# Side-chain substitutions in a nanobody designed against Serratia GspS

The site addressed here, on the type II secretion pilot lipoprotein GspS from Serratia, posed a problem of mixed chemistry. Its largely helical surface set leucines and aromatic rings among glutamines and charged residues, so a binder had to cover nonpolar patches while accommodating the polar groups beside them. All structures and binding outcomes were predictions; nothing was measured.

Target sequence: MKKLILLSFVSCNILLTGCATSTQSNTDPTLNGQHQQQLAALIAGSEYLKENCQRSDIPAMSVLTKTAISEAKKKQWPVDETLSDTLPTEARNIINRLNQDPTPVAQKCAYFNQSLATFIEASRRQ

Starting nanobody (VHH): QVQLVESGGGLVQAGGSLRLSCGASGTNFLLFPTGWYRQASGKQRELVASIISFDRTNYADSVKGRFTISRDNAKNTVYLQMNSLKPEDTAVYYCKAQIWRDFGGGDYWGQGTQVTVSS

This is the structural model for those sequences.
Amino acid sequence: MKKLILLSFVSCNILLTGCATSTQSNTDPTLNGQHQQQLAALIAGSEYLKENCQRSDIPAMSVLTKTAISEAKKKQWPVDETLSDTLPTEARNIINRLNQDPTPVAQKCAYFNQSLATFIEASRRQ
Amino acid sequence: QVQLVESGGGLVQAGGSLRLSCGASGTNFLLFPTGWYRQASGKQRELVASIISFDRTNYADSVKGRFTISRDNAKNTVYLQMNSLKPEDTAVYYCKAQIWRDFGGGDYWGQGTQVTVSS
């Protein structure tokens, strides 16, 4: 079991599920939906930091969106033409839920400052 | 360092219930998709339940109506409530999270917790 989990970690460059790379990446809408949610979460968490955690250094949502798409391309995730429009919409939905979530704001700020640091740094270099 | 730790597995009679917990350190479940997978001996690992977004969940057909996934963000913990357990639910159960903590991101798995359902 642990050896199988370790192989999953090691096979990041085989993340395309080995030999089924061209087939799964083209025909797996569940995987694409998960990728879009991850990208929208990066944007939403970064915008939350800007609005609630005094992170005025974080760029505008349009820059965050471009950065998320650029990072998806580097990871060889599917990127279609609608993504620049759908990501900000999904991110706003996540932001609304973050604002309604009862977790203390200070705790959310600590979580996002830690988990989004690399993405935010990339966005500031645009 | 991201770590996921499952607990709550054990031996239970058919028709019984268990609640699995997955705690996270080094990250949080608030933004990122999480789920439970299981692997029976000699079989491929399969999805059982997931939280795809804040409030959107997904279940395998074999567990719908019996299993419930939930999240406690303040405790940074994801649960799987398993009711009306059957012998075919016997497996090692794994927690998985998809996290963008560092560049490169990826899937993180717990060590697994054994669930054994006796008839």
């Amino acid at each position: 079991m642990k050896k199988l989990i370790l192989l999953s970690f090691v096979s990041c460059n085989i993340l395309l599920t080995g030999c089924a790379t061209s087939t799964q990446s083209n025909t797996d809408p569940t995987l694409n939906g998960q990728h879009q949610q991850q990208l929208a979460a990066l944007i939403a968490g970064s915008e939350y930091l800007k609005e609630n955690c005094q992170r005025s250094d974080i760029p505008a949502m349009s820059v965050l969106t471009k950065t998320a798409i650029s990072e998806a391309k580097k990871k060889q995730w599917p990127v279609d033409e609608t993504l620049s429009d759908t990501l900000p919409t999904e991110a706003r939905n996540i932001i609304n839920r973050l604002n309604q979530d009862p977790t203390p704001v200070a705790q959310k700020c600590a979580y996002f400052n830690q988990s989004l640091a690399t993405f935010i740094e990339a966005s500031r270099r645009q | 360092q991201v770590q996921l730790v499952e607990s709550g597995g054990g031996l239970v009679q058919a028709g019984g219930s268990l609640r699995l917990s997955c705690g996270a350190s080094g990250t949080n479940f608030l933004l990122f998709p999480t789920g439970w997978y299981r692997q029976a001996s000699g079989k491929q690992r399969e999805l059982v339940a997931s939280i795809i977004s804040f409030d959107r969940t997904n279940y395998a057909d074999s567990v719908k109506g019996r299993f419930t996934i939930s999240r406690d963000n303040a405790k940074n913990t994801v649960y799987l409530q398993m009711n009306s357990l059957k012998p075919e639910d016997t497996a090692v159960y794994y927690c998985k999270a998809q996290i963008w903590r560092d560049f490169g991101g990826g899937d993180y798995w717990g060590q697994g917790t054994q669930v054994t359902v006796s008839s």

Residues were numbered sequentially along each chain, not by an antibody scheme. Each step altered the nanobody and was compared with the baseline, the best design up to that point.

## Step 1: N28V/F103T

In the starting binder, N28 of CDR1 lay against target Y111, and F103 of CDR3 against target E71 and T118. Predicted binding was weaker with N28V/F103T, and the variant could not be placed reliably. Losing either the amide or the ring may have been responsible, but the two were not separated.

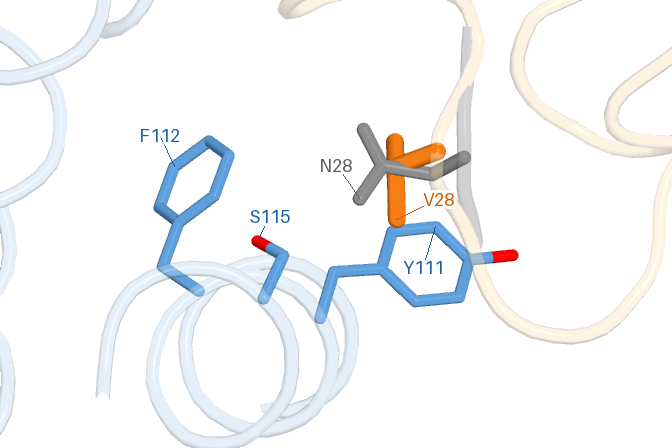
N28V near target Y111, F112 and S115, with the old side chain gray, the new one orange and target residues blue. Only one of the repeated predictions is pictured each time, with dashes for its possible hydrogen bonds; the text goes by what most predictions agree on, which may be fewer bonds.

## Step 2: S53F

S53F replaced a CDR2 serine that only grazed target Q37. The substitution weakened predicted binding and left the binding mode uncertain. A phenyl ring may have been too bulky for this position, although no dependable contacts were available to confirm it.

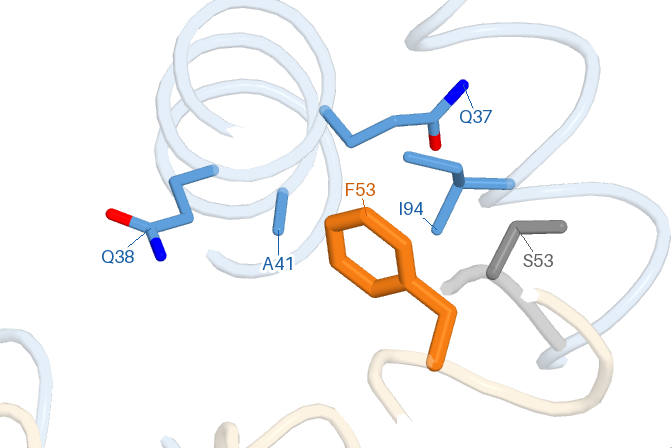
S53F with target Q37, Q38, A41 and I94.

## Step 3: R56L

Binder R56, also in CDR2, had marginal contact with target Q37. With R56L, predicted binding was weaker and no trustworthy complex emerged. The arginine's slight contact did not explain the loss, and the starting design remained the baseline.

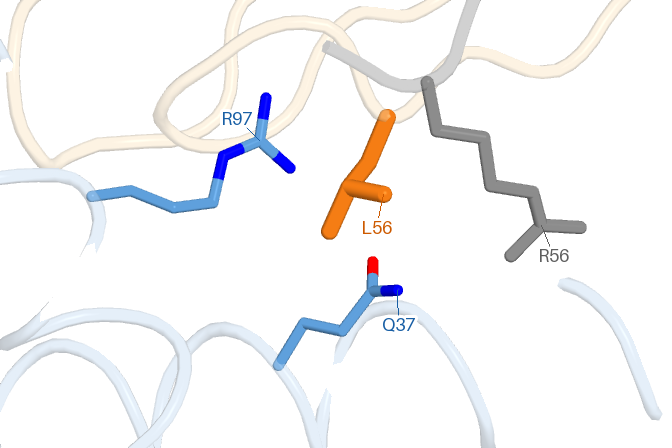
R56L beside target Q37 and R97.

## Step 4: G105Q

G105Q added a side chain in CDR3, where the glycine just reached target K75. Predicted binding became stronger, and the substitution was kept. The glutamine was no more engaged with K75, while the binder shifted and its I52 left target Q37. These contacts did not account for the gain; replacing a flexible glycine may have changed the loop's preferred shape.

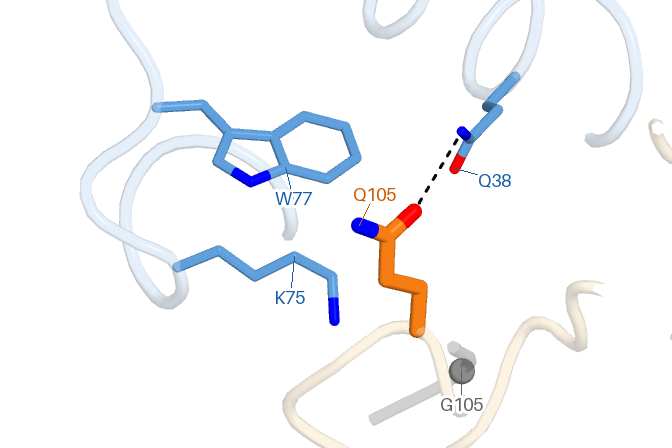
G105Q with target Q38, K75 and W77.

## Step 5: F32W

Binder F32 in CDR1 rested on target L42. F32W gave stronger predicted binding and joined the baseline. The tryptophan kept L42 and also reached target A41 and L116, suggesting that the larger ring covered this nonpolar patch more fully. As the binder moved, its R101 gained a backbone hydrogen bond with target K75, and its D102 met target T118.

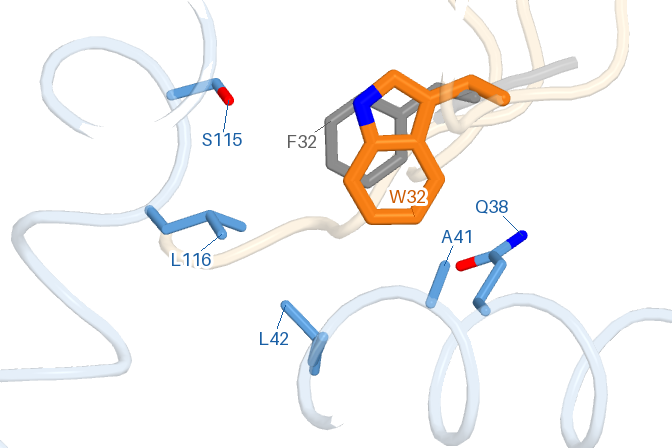
F32W among target Q38, A41, L42, S115 and L116.

## Step 6: L30F

L30F enlarged a CDR1 leucine that sat among target L98, D101, Y111 and F112. Predicted binding was much weaker. The ring retained Y111 and F112 but traded L98 and D101 for T103 and K108. The binder was displaced, its N28 losing a hydrogen bond to target S115 and its L31 losing target L116. The ring probably fitted poorly in the leucine's space.

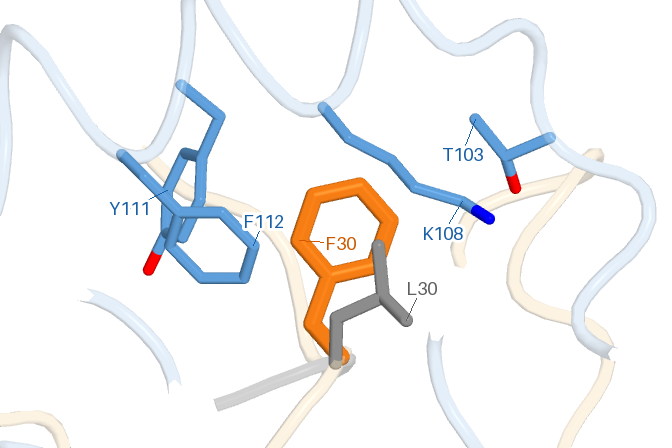
L30F with target T103, K108, Y111 and F112.

## Step 7: N28F/W32Y

Binder N28 now contacted target Y111 and F112 and hydrogen-bonded to S115, while binder W32 covered target A41, L42 and L116. N28F/W32Y made predicted binding far weaker, with no reliable placement. The pair removed a hydrogen-bonding amide and put a smaller, hydroxyl-bearing ring on a nonpolar patch; either could have been costly.

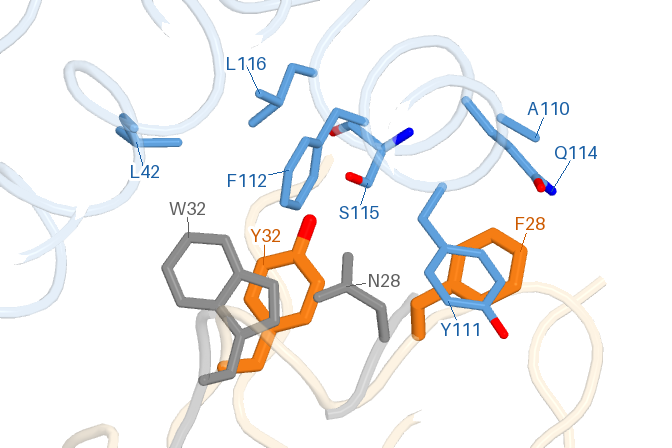
N28F/W32Y near target L42, Y111, F112, S115 and L116.

## Step 8: L30R

L30R introduced a positive charge where the binder's leucine touched target L98, D101, Y111 and F112. Predicted binding was again much weaker, and the complex was poorly defined. Despite the nearby aspartate, a long, charged side chain apparently could not replace a compact hydrophobic one in these mostly nonpolar surroundings.

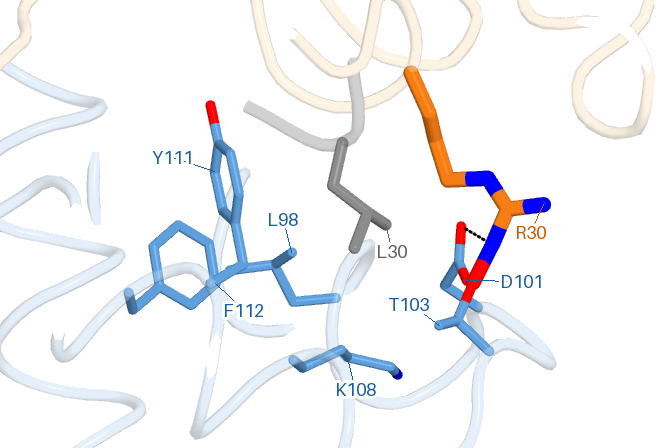
L30R among target L98, D101, K108, Y111 and F112.

## Step 9: Q98S

Binder Q98 in CDR3 was by now only brushing target Q34 and Q38. Shortening it with Q98S produced much stronger predicted binding, and the serine was carried forward. It formed a hydrogen bond to Q34 and a backbone hydrogen bond with Q38. Further backbone bonds linked binder L31 to target Q37 and binder A74 to target T103, although binder W32 lost target L42. The small polar residue plausibly let the binder settle closer to the glutamine-rich helix.

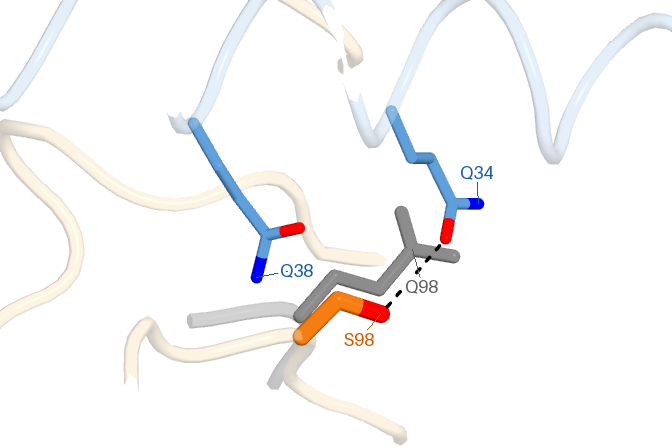
Q98S beside target Q34 and Q38.

## Step 10: L31F

Binder L31 in CDR1 nestled against target A41, G45, F112 and L116 and shared a backbone hydrogen bond with Q37. Predicted binding proved far weaker for L31F. The ring kept A41 and F112 and reached L98, but lost the other partners. In the shifted complex, binder W32 also left target Q38 and L116. The hollow beside G45 was probably too tight for phenylalanine.

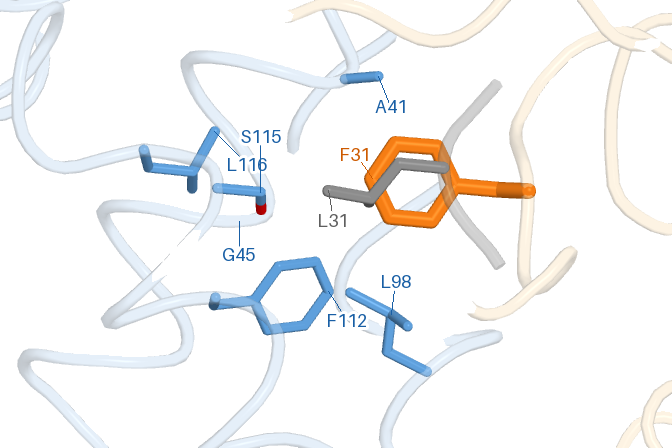
L31F with target A41, G45, L98, F112 and L116.

## Step 11: I52Q

I52Q made a CDR2 position polar where isoleucine had skimmed target G33, Q34 and Q37. The result was weaker predicted binding. The glutamine lay more firmly against Q37, but binder L31 lost its backbone bond to that residue, and binder W32 and P33 lost target Q38 and Q34, respectively. A local gain seemed to come at the expense of CDR1.

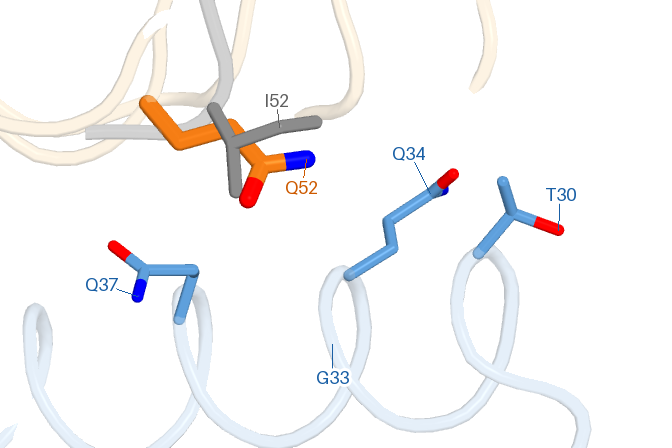
I52Q near target G33, Q34 and Q37.

## Step 12: I52T

I52T placed a smaller, still branched residue at the same lightly engaged binder position. Predicted binding was weaker here too. Threonine contacted target Q37, and again the binder lost the L31 backbone bond and the contact of its P33 with target Q34. Binder R71 also approached the like-charged target R97. Both polar replacements suggested that isoleucine helped to seat CDR1.

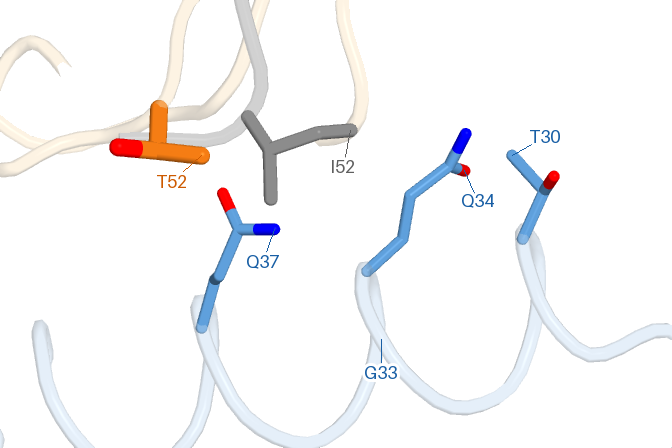
I52T near target G33, Q34 and Q37.

## Step 13: F54Y/Q105F

Binder F54 in CDR2 lay on target R97 and L98, whereas binder Q105 had no consistent partner. F54Y/Q105F led to stronger predicted binding, and both entered the baseline.

The tyrosine kept those contacts and added a hydrogen bond to target D101, a natural acceptor for its hydroxyl. Binder F105 settled among target Q38, L39, L42, K75 and W77, with a backbone hydrogen bond to K75. As the complex adjusted, binder W100 gave up target L39 and K75 and bonded to T118. Both substitutions looked chemically suitable, but neither could be credited alone.

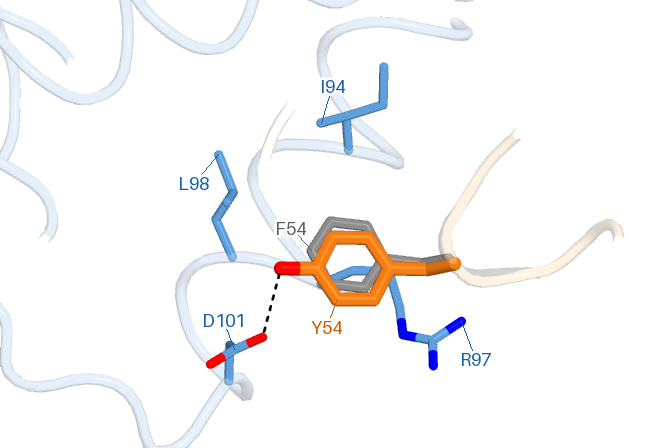
F54Y with target I94, R97, L98 and D101.

## Step 14: P33Y

Binder P33 in CDR1 fitted against target Q34, Q37 and Q38. After P33Y, predicted binding was much weaker. The tyrosine retained only Q34, while binder L30 lost target D101 and T103 and binder L31 lost target G45. Exchanging a compact, rigid residue for a large ring probably unseated the neighbouring leucines.

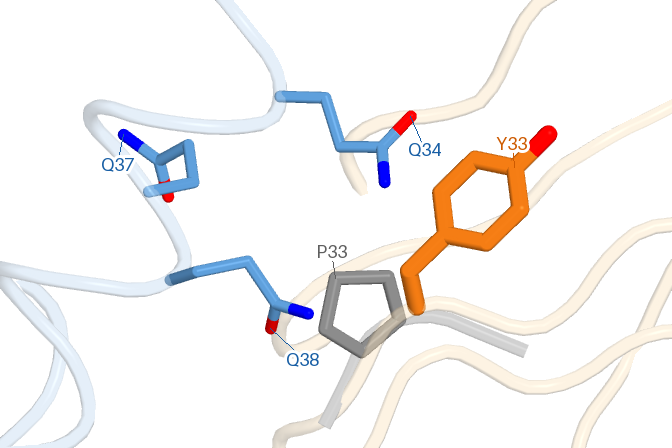
P33Y beside target Q34, Q37 and Q38.

## Step 15: Y54G

Y54G removed the binder side chain that lay across target R97 and L98 and hydrogen-bonded to D101. This made predicted binding far weaker. Glycine held no lasting contact, and binder I52 and S53 lost target Q34 and Q37, respectively. The tyrosine apparently anchored CDR2, though the contributions of its ring and hydroxyl were not distinguished.

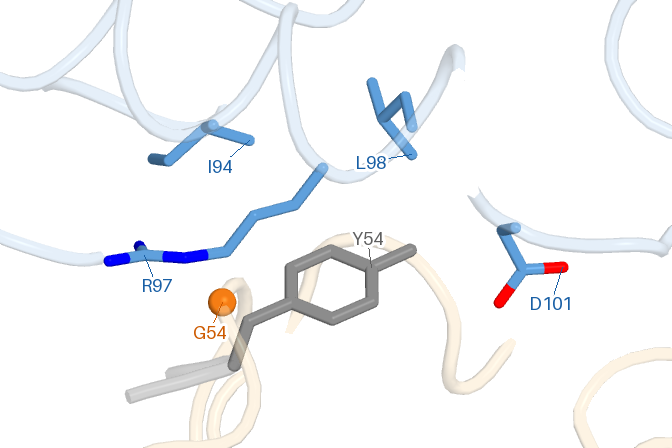
Y54G with target I94, R97, L98 and D101.

## Step 16: L30F/Y54N

Binder L30 touched target L98, D101, T103, Y111 and F112, and binder Y54 shared L98 and D101 while also covering R97. Predicted binding was weaker with L30F/Y54N. The binder shifted, its F30 again leaving L98 and D101 and meeting K108, and its N54 only skirted target E90, N93 and R97. Neither position now covered L98, a plausible cost that could not be assigned to one substitution.

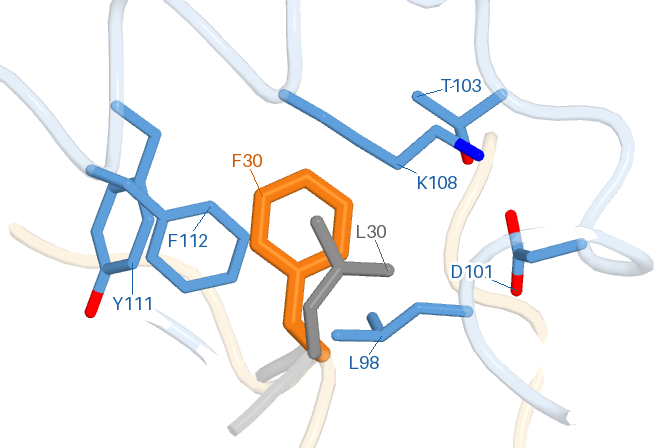
L30F among target L98, D101, T103, K108, Y111 and F112.

## Step 17: L30F/F105W

L30F/F105W altered the same binder leucine together with the CDR3 ring lodged among target Q38, L39, L42, K75 and W77. The pair gave weaker predicted binding. In a shifted complex, binder F30 touched only target T103, K108 and Y111, and binder W105 lacked the L39 contact and the backbone bond to K75. Because L30F alone had been unfavorable on an earlier baseline, the tryptophan's own effect remained unresolved.

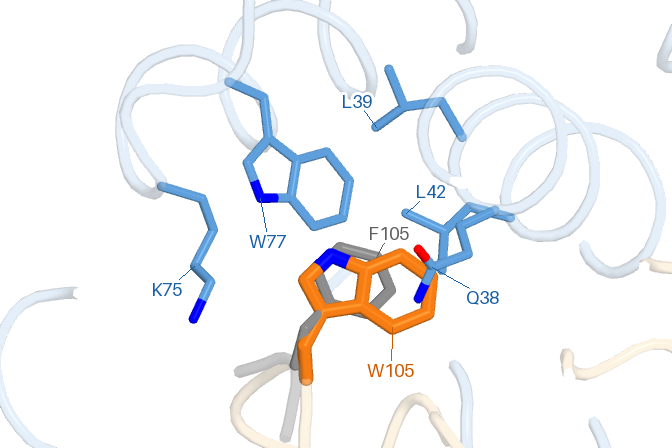
F105W with target Q38, L39, L42, K75 and W77.

## The resulting design

The best design overall came from step 13 and differed from the start by F32W/F54Y/Q98S/G105F. Its predicted binding was much stronger than that of the starting nanobody, and its interface was modelled with confidence.

Final sequence: QVQLVESGGGLVQAGGSLRLSCGASGTNFLLWPTGWYRQASGKQRELVASIISYDRTNYADSVKGRFTISRDNAKNTVYLQMNSLKPEDTAVYYCKASIWRDFGFGDYWGQGTQVTVSS

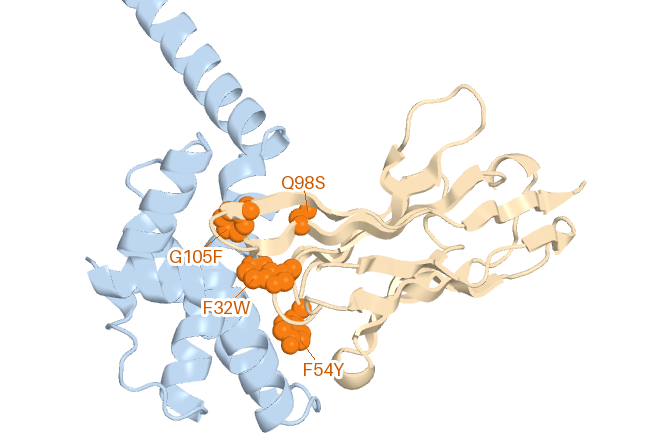
The final complex, with the target pale blue, the binder pale orange and side chains that differ from the start as orange spheres.

## What the predictions favored

At the hydrophobic centre of the site, the predictions favored CDR1 side chains matched to the available space. Binder positions 30 and 31 suited leucine, the first against target L98, Y111 and F112 and the second against target A41, G45, F112 and L116. Position 32 suited tryptophan over target A41, L42 and L116.

Along target Q34, Q37 and Q38, the preferred binder residues were modest in size: proline at 33, isoleucine at 52, serine at 53 and a hydrogen-bonding serine at 98. Aromatic residues occupied the flanks. Binder Y54 covered target R97 and L98 and bonded to D101, with binder D55 forming a salt bridge to R97. On the other side, binder F105 lay among target L39, L42, K75 and W77, and binder W100 contacted target L42 and F119.

The predictions argued against phenylalanine at binder positions 30, 31 and 53, arginine at 30, tyrosine at 33, polar replacements at 52, leucine at 56 and loss of the side chain at 54. Extra contact at a substituted position was a poor trade when it pulled CDR1 away from its partners on the target.